# Side-chain swaps in a minibinder against a PadR family regulator

The target is a PadR family transcriptional regulator from a Candidatus Bathyarchaeota archaeon, possibly a single domain of it.

Target sequence: MAGRKSCAVRLSVFKGKEAKRNRMVFQVLAEKSPQTAWKMFKELKKQKGLTKLDYGVLIDRINDLYESDYLMKVGETKTMPGTETGLYQLTPRAELAVILDKTDLDKFVKTADYHRIFMALEAFQNPKQ

Its binding site is a largely hydrophobic helical surface, bordered by polar residues and a loop near the N-terminus. The 72-residue minibinder met it mainly through its first two helices.

Starting design: SPESRMALRVVEKLLSVAVQILRESGGGPSPEDRDLIRGLLEYAAEIARQHGIDVSPEELAEEVERRVRALQ

This is the structural model for those sequences.
């Protein structure tokens, strides 16, 4: 009865040459938030295959995701000399994007936890401070 | 069925979120907002289809736009 081919839906943040780096940032912040860019960098470099991660590359990714409303600053601290460093966490947009990121939409729907999806949508609509 | 009722509540919620994004955009949605809306509507259409309602993401987009206009 449901004879349609599966369609892959992928949000732009998860496409292209930056997709892997964006996922890395989302992953580390999903596990522990909020974090400074430096703490995120140290956590990522602990992973096998990421020991050569460039800090400047990570900073560029964080800044782009912040400007695109996938990250938010929830605090700042001054580091020396005169450089401010933000505490970052995922916005509700990013959390929802991660939940919706599937390579097989038909499979996602058949296995979906509708209650969890509903609660993520509710959090997006009604963000808390 | 209870499962279908919950699934359709999720579809309605997906549309509600899309409406909210558009209402809050003021001068027009950002590229990121448009991308998220597209994803929401594609998921909504597929969920609806799995539960017996044959609707396209494009038809849902038209409905979202109608709702936004009705709130203005």
């Amino acid at each position: 009865m449901a004879g349609r081919k599966s369609c892959a839906v992928r949000l732009s943040v998860f496409k292209g040459k930056e997709a892997k780096r964006n996922r890395m940032v989302f992953q580390v912040l999903a596990e522990k938030s909020p974090q400074t860019a430096w703490k995120m960098f140290k956590e990522l470099k602990k992973q096998k295959g990421l020991t050569k991660l460039d800090y400047g590359v990570l900073i560029d990714r964080i800044n782009d995701l912040y400007e695109s409303d996938y990250l938010m600053k929830v605090g700042e601290t001054k580091t020396m000399p005169g450089t401010e460093t933000g505490l970052y966490q995922l916005t509700p947009r990013a959390e929802l994007a991660v939940i919706l990121d599937k390579t097989d939409l038909d499979k996602f729907v058949k296995t979906a936890d509708y209650h969890r999806i509903f609660m993520a949508l509710e959090a997006f609509q009604n963000p808390k401070q | 069925s209870p499962e279908s009722r919950m699934a359709l509540r999720v579809v309605e919620k997906l549309l509600s979120v899309a409406v909210q994004i558009l209402r809050e955009s003021g001068g027009g949605p950002s590229p990121e907002d448009r991308d998220l809306i597209r994803g929401l509507l594609e998921y909504a259409a597929e969920i609806a289809r799995q539960h017996g309602i044959d609707v396209s993401p494009e038809e849902l987009a038209e409905e979202v736009e109608r709702r936004v206009r009705a709130l203005q």

Every structure and binding effect described here was computed, not measured. Each trial altered the running best, initially the starting design, and was compared with it.

## Trial 1: K13F and I21V

In the binder's first helix, Lys13 lay against target Phe118 and Leu121, formed a salt bridge with Glu122 and hydrogen-bonded to Gln125. Binder Ile21 touched target Phe124. Predicted binding was far weaker after both swaps, and no reliable pose emerged. Phenylalanine cannot make lysine's polar bonds and valine has less reach than isoleucine, so either could be responsible.

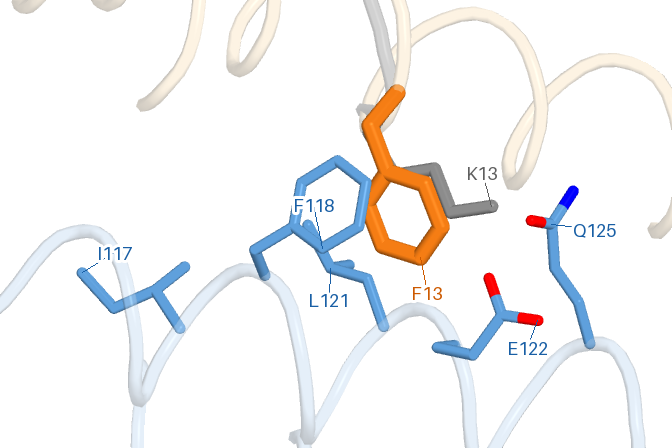
K13F laid onto the earlier pose, with the old side chain gray, the new one orange, and target residues including Phe118, Glu122 and Gln125 blue. Here and below, any dashes link polar atoms that lie close in one sampled model; only those that persist from model to model count as bonds in the text.

## Trial 2: R9M and V17P

Also in the first helix, binder Arg9 grazed target Phe118, while Val17 nestled against target Leu121, Phe124 and Gln125. The pair brought a large predicted loss, leaving the binder's placement uncertain. Proline disrupts helical hydrogen bonding and is the likelier cause, though it was not tested alone.

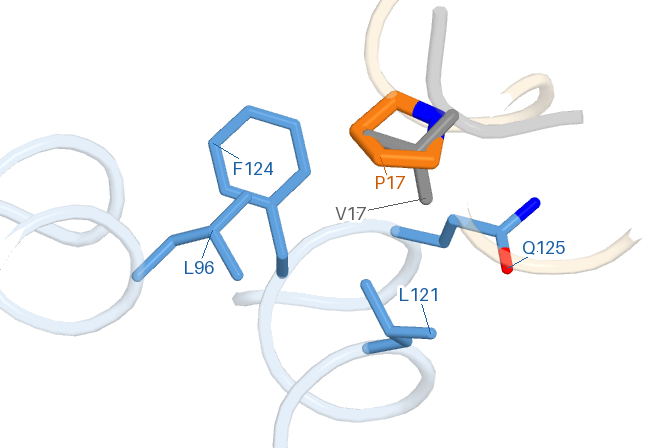
V17P beside target Leu96, Leu121, Phe124 and Gln125.

## Trial 3: E32D and Y43D

In the binder's second helix, Glu32 brushed target Ser68, Tyr70 and Arg93, and Tyr43 covered target Leu100, Leu105 and Phe108. This variant was predicted to bind far worse and had no dependable pose. Burying a charged aspartate in that hydrophobic patch would probably be costly.

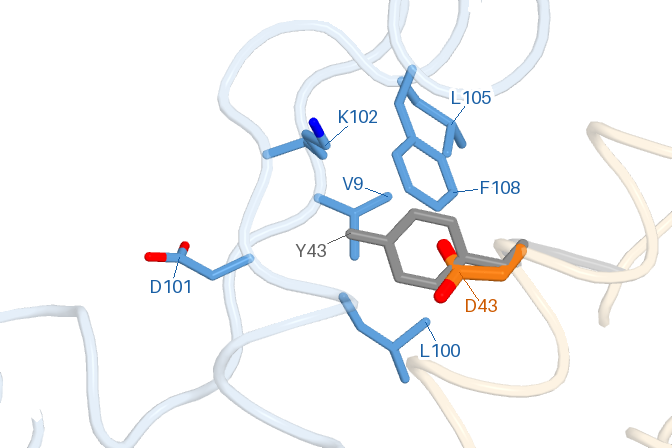
Y43D laid onto the earlier pose, near target Leu100, Leu105 and Phe108.

## Trial 4: K13H

This swap changed only binder Lys13, the salt-bridge partner of target Glu122. The predicted effect was negative. His13 still touched target Phe118, Leu121 and Glu122 and hydrogen-bonded to Gln125, but the salt bridge disappeared, suggesting that a long, positive side chain matters here. Elsewhere, binder Glu42 lost target Val9, and binder His51 lost its hydrogen bond to target Tyr114.

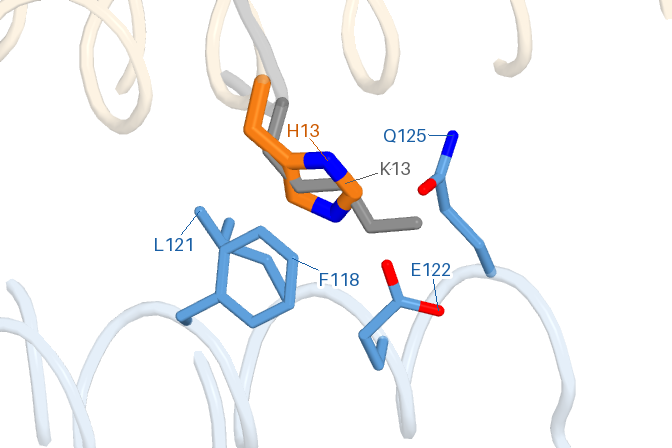
K13H among target Phe118, Leu121, Glu122 and Gln125.

## Trial 5: V17F

Binder Val17, set against target Leu121, Phe124 and Gln125, became phenylalanine. A large predicted loss followed, with no trustworthy pose. The space probably cannot accommodate a rigid aromatic ring.

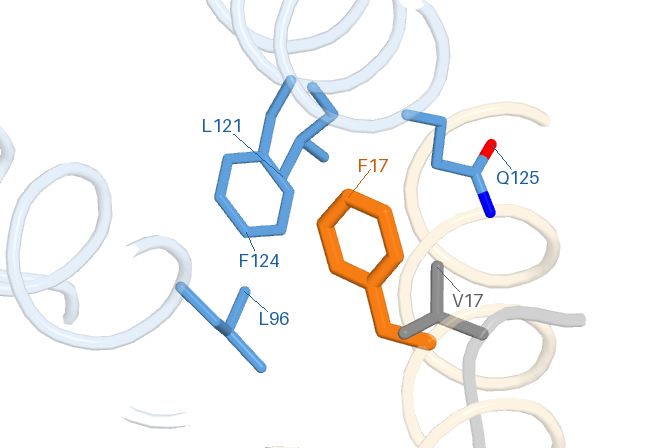
V17F with target Leu96, Leu121, Phe124 and Gln125.

## Trial 6: Q20H and G39F

Binder Gln20, in the first helix, hydrogen-bonded to the side chain and backbone of target Gln125. Gly39, in the second, scarcely reached target Val9 and Leu11. Together the swaps gave a predicted gain and became the running best. His20 kept contact with Gln125 without the hydrogen bonds, while Phe39 packed against target Val9, Arg10, Leu11 and Leu100. Filling the gap beside glycine is a plausible explanation, although neither swap was isolated.

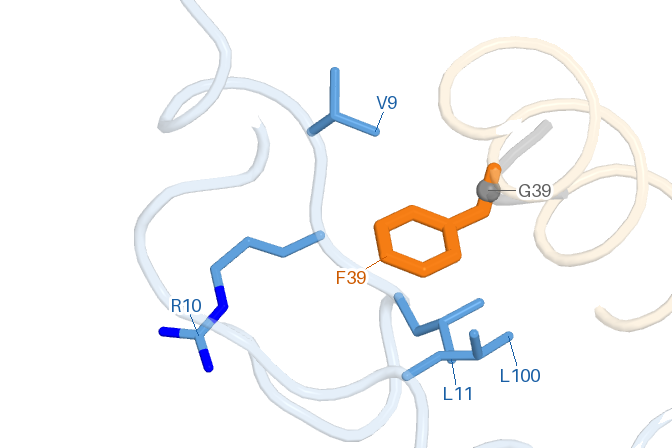
G39F facing target Val9, Arg10, Leu11 and Leu100.

## Trial 7: A7G and V10E

Early in the binder's first helix, Ala7 touched target Tyr114, and Val10 touched both Tyr114 and Phe118. The predicted effect was strongly negative, and the pose was unresolved. Glycine may loosen the helix, while glutamate would press a charge against aromatic rings.

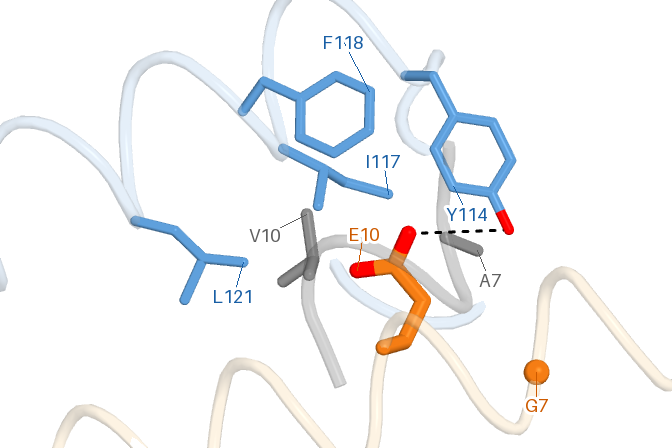
V10E and A7G near target Tyr114, Ile117, Phe118 and Leu121.

## Trial 8: D35R and L36E

In the second helix, binder Asp35 rested on target Leu11 and hydrogen-bonded to Ser12 through both its backbone and side chain. Binder Leu36 met target Phe124. With these swaps, predicted binding was much weaker and no convincing pose remained. Arginine cannot accept hydrogen bonds as aspartate does, and glutamate is a poor substitute for a nonpolar contact, so both may have contributed.

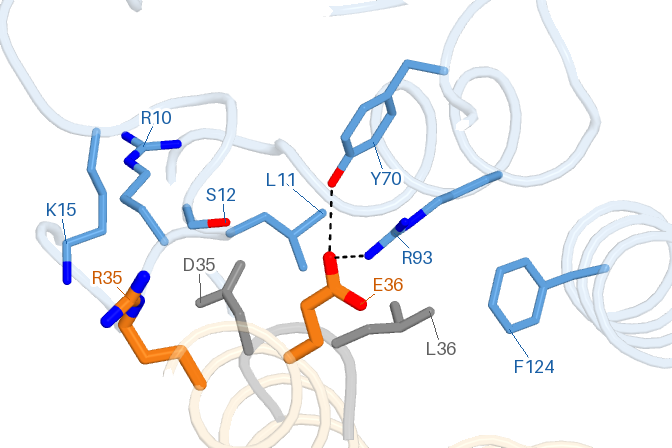
D35R and L36E with target residues including Leu11, Ser12 and Phe124.

## Trial 9: M6F and V10A

Binder Met6 lay across target Tyr114, His115 and Phe118, sharing the tyrosine and phenylalanine with binder Val10. The variant was predicted to bind much worse and could not be placed reliably. A stiff ring may fit less well than flexible methionine, or alanine may leave a cavity.

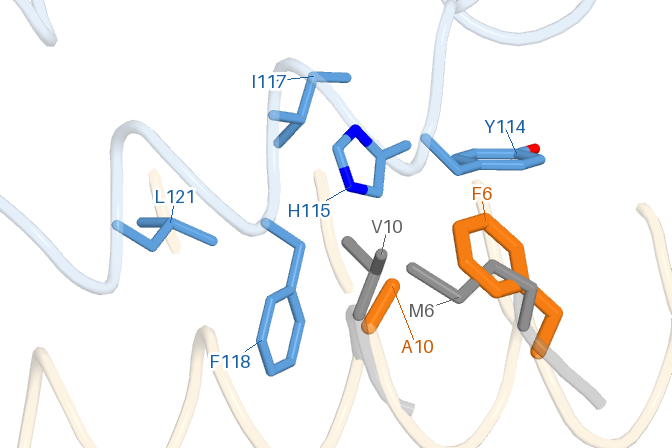
M6F and V10A laid onto the earlier pose, beside target Tyr114, His115 and Phe118.

## Trial 10: E32K and S56T

Binder Glu32 now rested on target Ser68, whereas Ser56, in a binder loop, had no lasting target contact. The result was a large predicted loss. The binder adopted a different pose, with Lys32 hydrogen-bonding to the backbone of target Gln125 and to Asn126. Reversing the charge near target Arg93 may have disfavored the original arrangement, though S56T cannot be excluded.

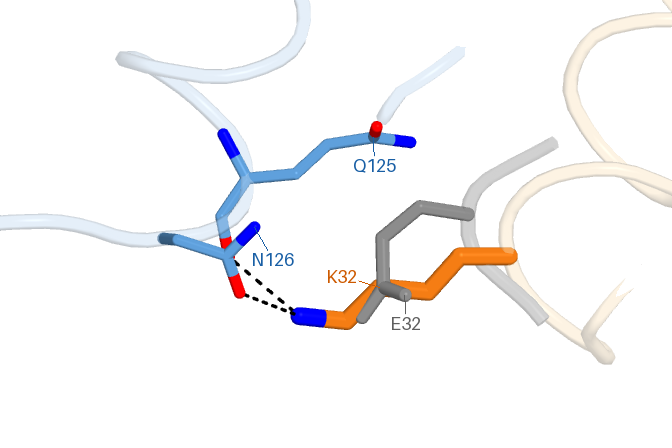
E32K near target Gln125 and Asn126, with the old binder laid onto the new pose.

## Trial 11: E32D

Here binder Glu32, against target Ser68, was shortened with its charge intact. Predicted binding was essentially unchanged, and the swap was not kept. Asp32 hydrogen-bonded to target Ser12, perhaps offsetting binder Asp35's lost packing there and binder Arg38's lost bond to the target Arg10 backbone. This tolerance points to Y43D as the main problem in trial 3, although the background differed.

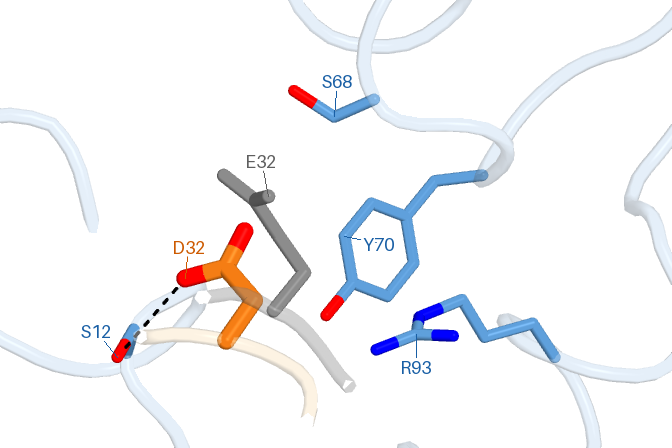
E32D with target Ser12, Ser68, Tyr70 and Arg93.

## Trial 12: Y43I

Isoleucine replaced binder Tyr43 over target Leu100, Leu105 and Phe108. The predicted effect was positive, making this the running best. Ile43 retained both leucine contacts but not Phe108, and binder His51 lost its hydrogen bond to target Tyr114. Lost contacts do not explain a gain, but a compact, fully nonpolar side chain may simply fit better.

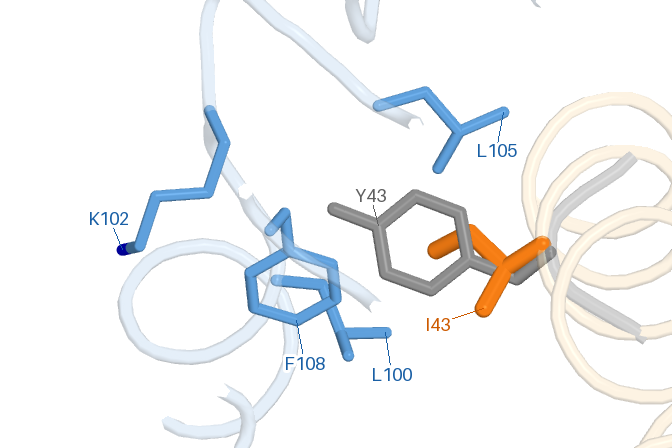
Y43I beside target Leu100, Lys102, Leu105 and Phe108.

## Trial 13: L14M and V68L

Binder Leu14, in the first helix, touched target Leu121, while Val68, in the third, made no persistent target contact. Predicted binding was stronger, and both swaps entered the running best. Met14 spanned target Leu100 and Leu121, and binder Leu36 gained contact with target Leu96. Methionine's reach could account for this, but Leu68, still without steady target contact, might have helped the binder's own packing.

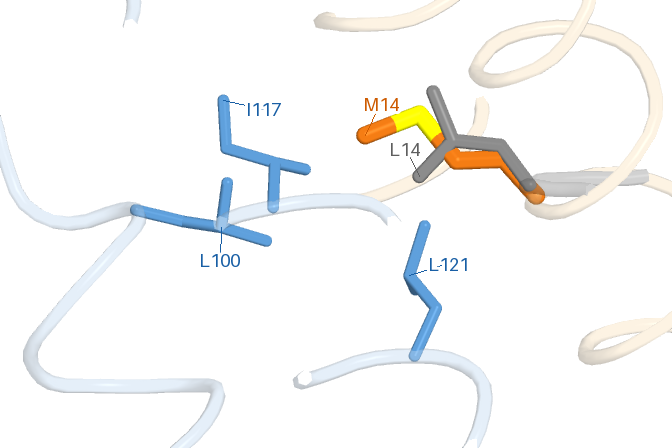
L14M with target Leu100, Ile117 and Leu121.

## Trial 14: D33F

Binder Asp33, in the second helix, formed a salt bridge with target Arg93. The variant was predicted to bind far worse. Phe33 merely leaned on the arginine. Binder Ile43 gained target Phe108, but binder Glu32 and Leu36 lost target Ser68 and Leu96, respectively. The charge pair probably anchored this end of the helix.

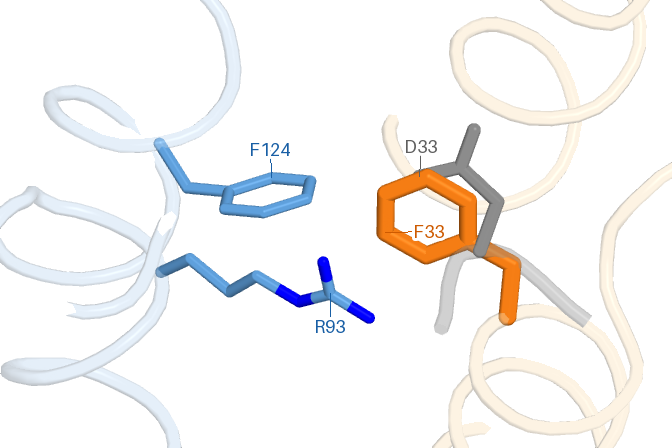
D33F next to target Arg93 and Phe124.

## Trial 15: V17L

Leucine replaced binder Val17 against target Leu121, Phe124 and Gln125. The predicted effect was about neutral, so valine stayed. Leu17 kept Phe124 and Gln125 but lost Leu121. Binder Ser16 also lost its hydrogen bond to target Gln125, and binder Leu36 its contact with target Leu96. The position seems to tolerate modest aliphatic growth, unlike the ring in trial 5.

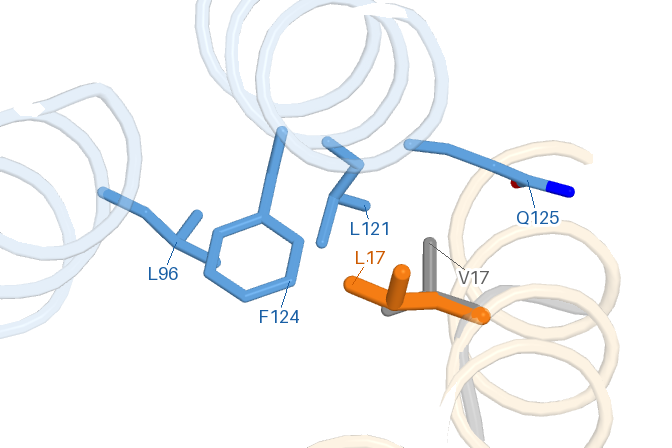
V17L among target Leu96, Leu121, Phe124 and Gln125.

## Trial 16: E46D

In the second helix, binder Glu46 touched target Leu105 and Val109, close to the similarly charged Asp106. Predicted binding hardly moved, and the running best stood. Asp46 retained only Leu105, and binder Gln50 lost its hydrogen bond to target Asp106. A new salt bridge between binder Glu42 and target Arg4 may have compensated.

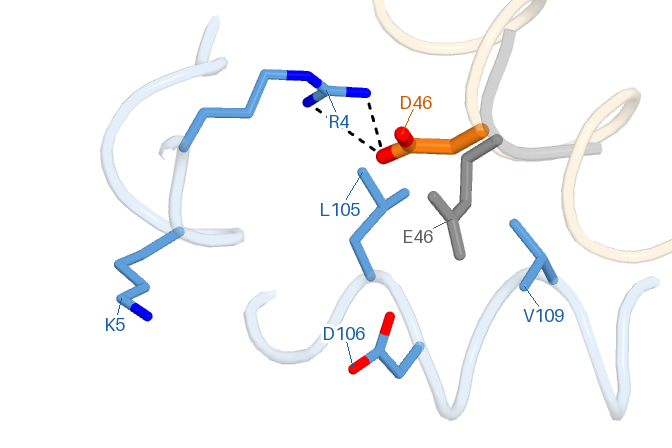
E46D near target Arg4, Leu105, Asp106 and Val109.

## The resulting design

The overall best came from trial 13 and carried L14M, Q20H, G39F, Y43I and V68L. It was predicted to bind far better than the starting design, with a confidently modelled interface.

Final design: SPESRMALRVVEKMLSVAVHILRESGGGPSPEDRDLIRFLLEIAAEIARQHGIDVSPEELAEEVERRLRALQ

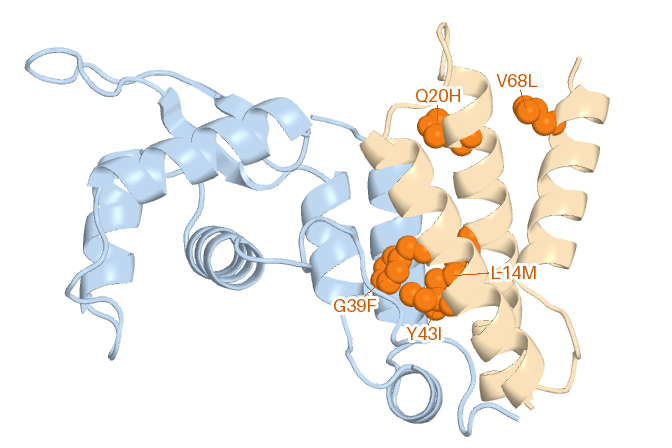
The whole final complex, with the target pale blue, the binder pale orange, and side chains that differ from the start as orange spheres.

## What this target wants from a binder

The predictions favor a hydrophobic center with carefully sized side chains. On the binder, that means isoleucine at 43 against target Leu100 and Leu105, and valine or leucine at 17 against target Phe124. Binder Phe39 against the target's N-terminal loop and Met14 between target Leu100 and Leu121 also look favorable, though each arrived with another swap. On similarly paired evidence, the predictions support keeping binder Met6, Ala7 and Val10 on the target's Tyr114 and Phe118 patch, and binder Ile21 and Leu36 on target Phe124.

Around that center, they favor complementary polar groups: binder Lys13 with target Glu122, binder Asp33 with target Arg93, and probably binder Asp35 with target Ser12. Either acidic residue served at binder positions 32 and 46. The predictions argue against trading those salt bridges for rings or putting phenylalanine at binder position 17. Less directly, they also disfavor charges on the hydrophobic patches, lysine at binder position 32, and proline or glycine in the first helix.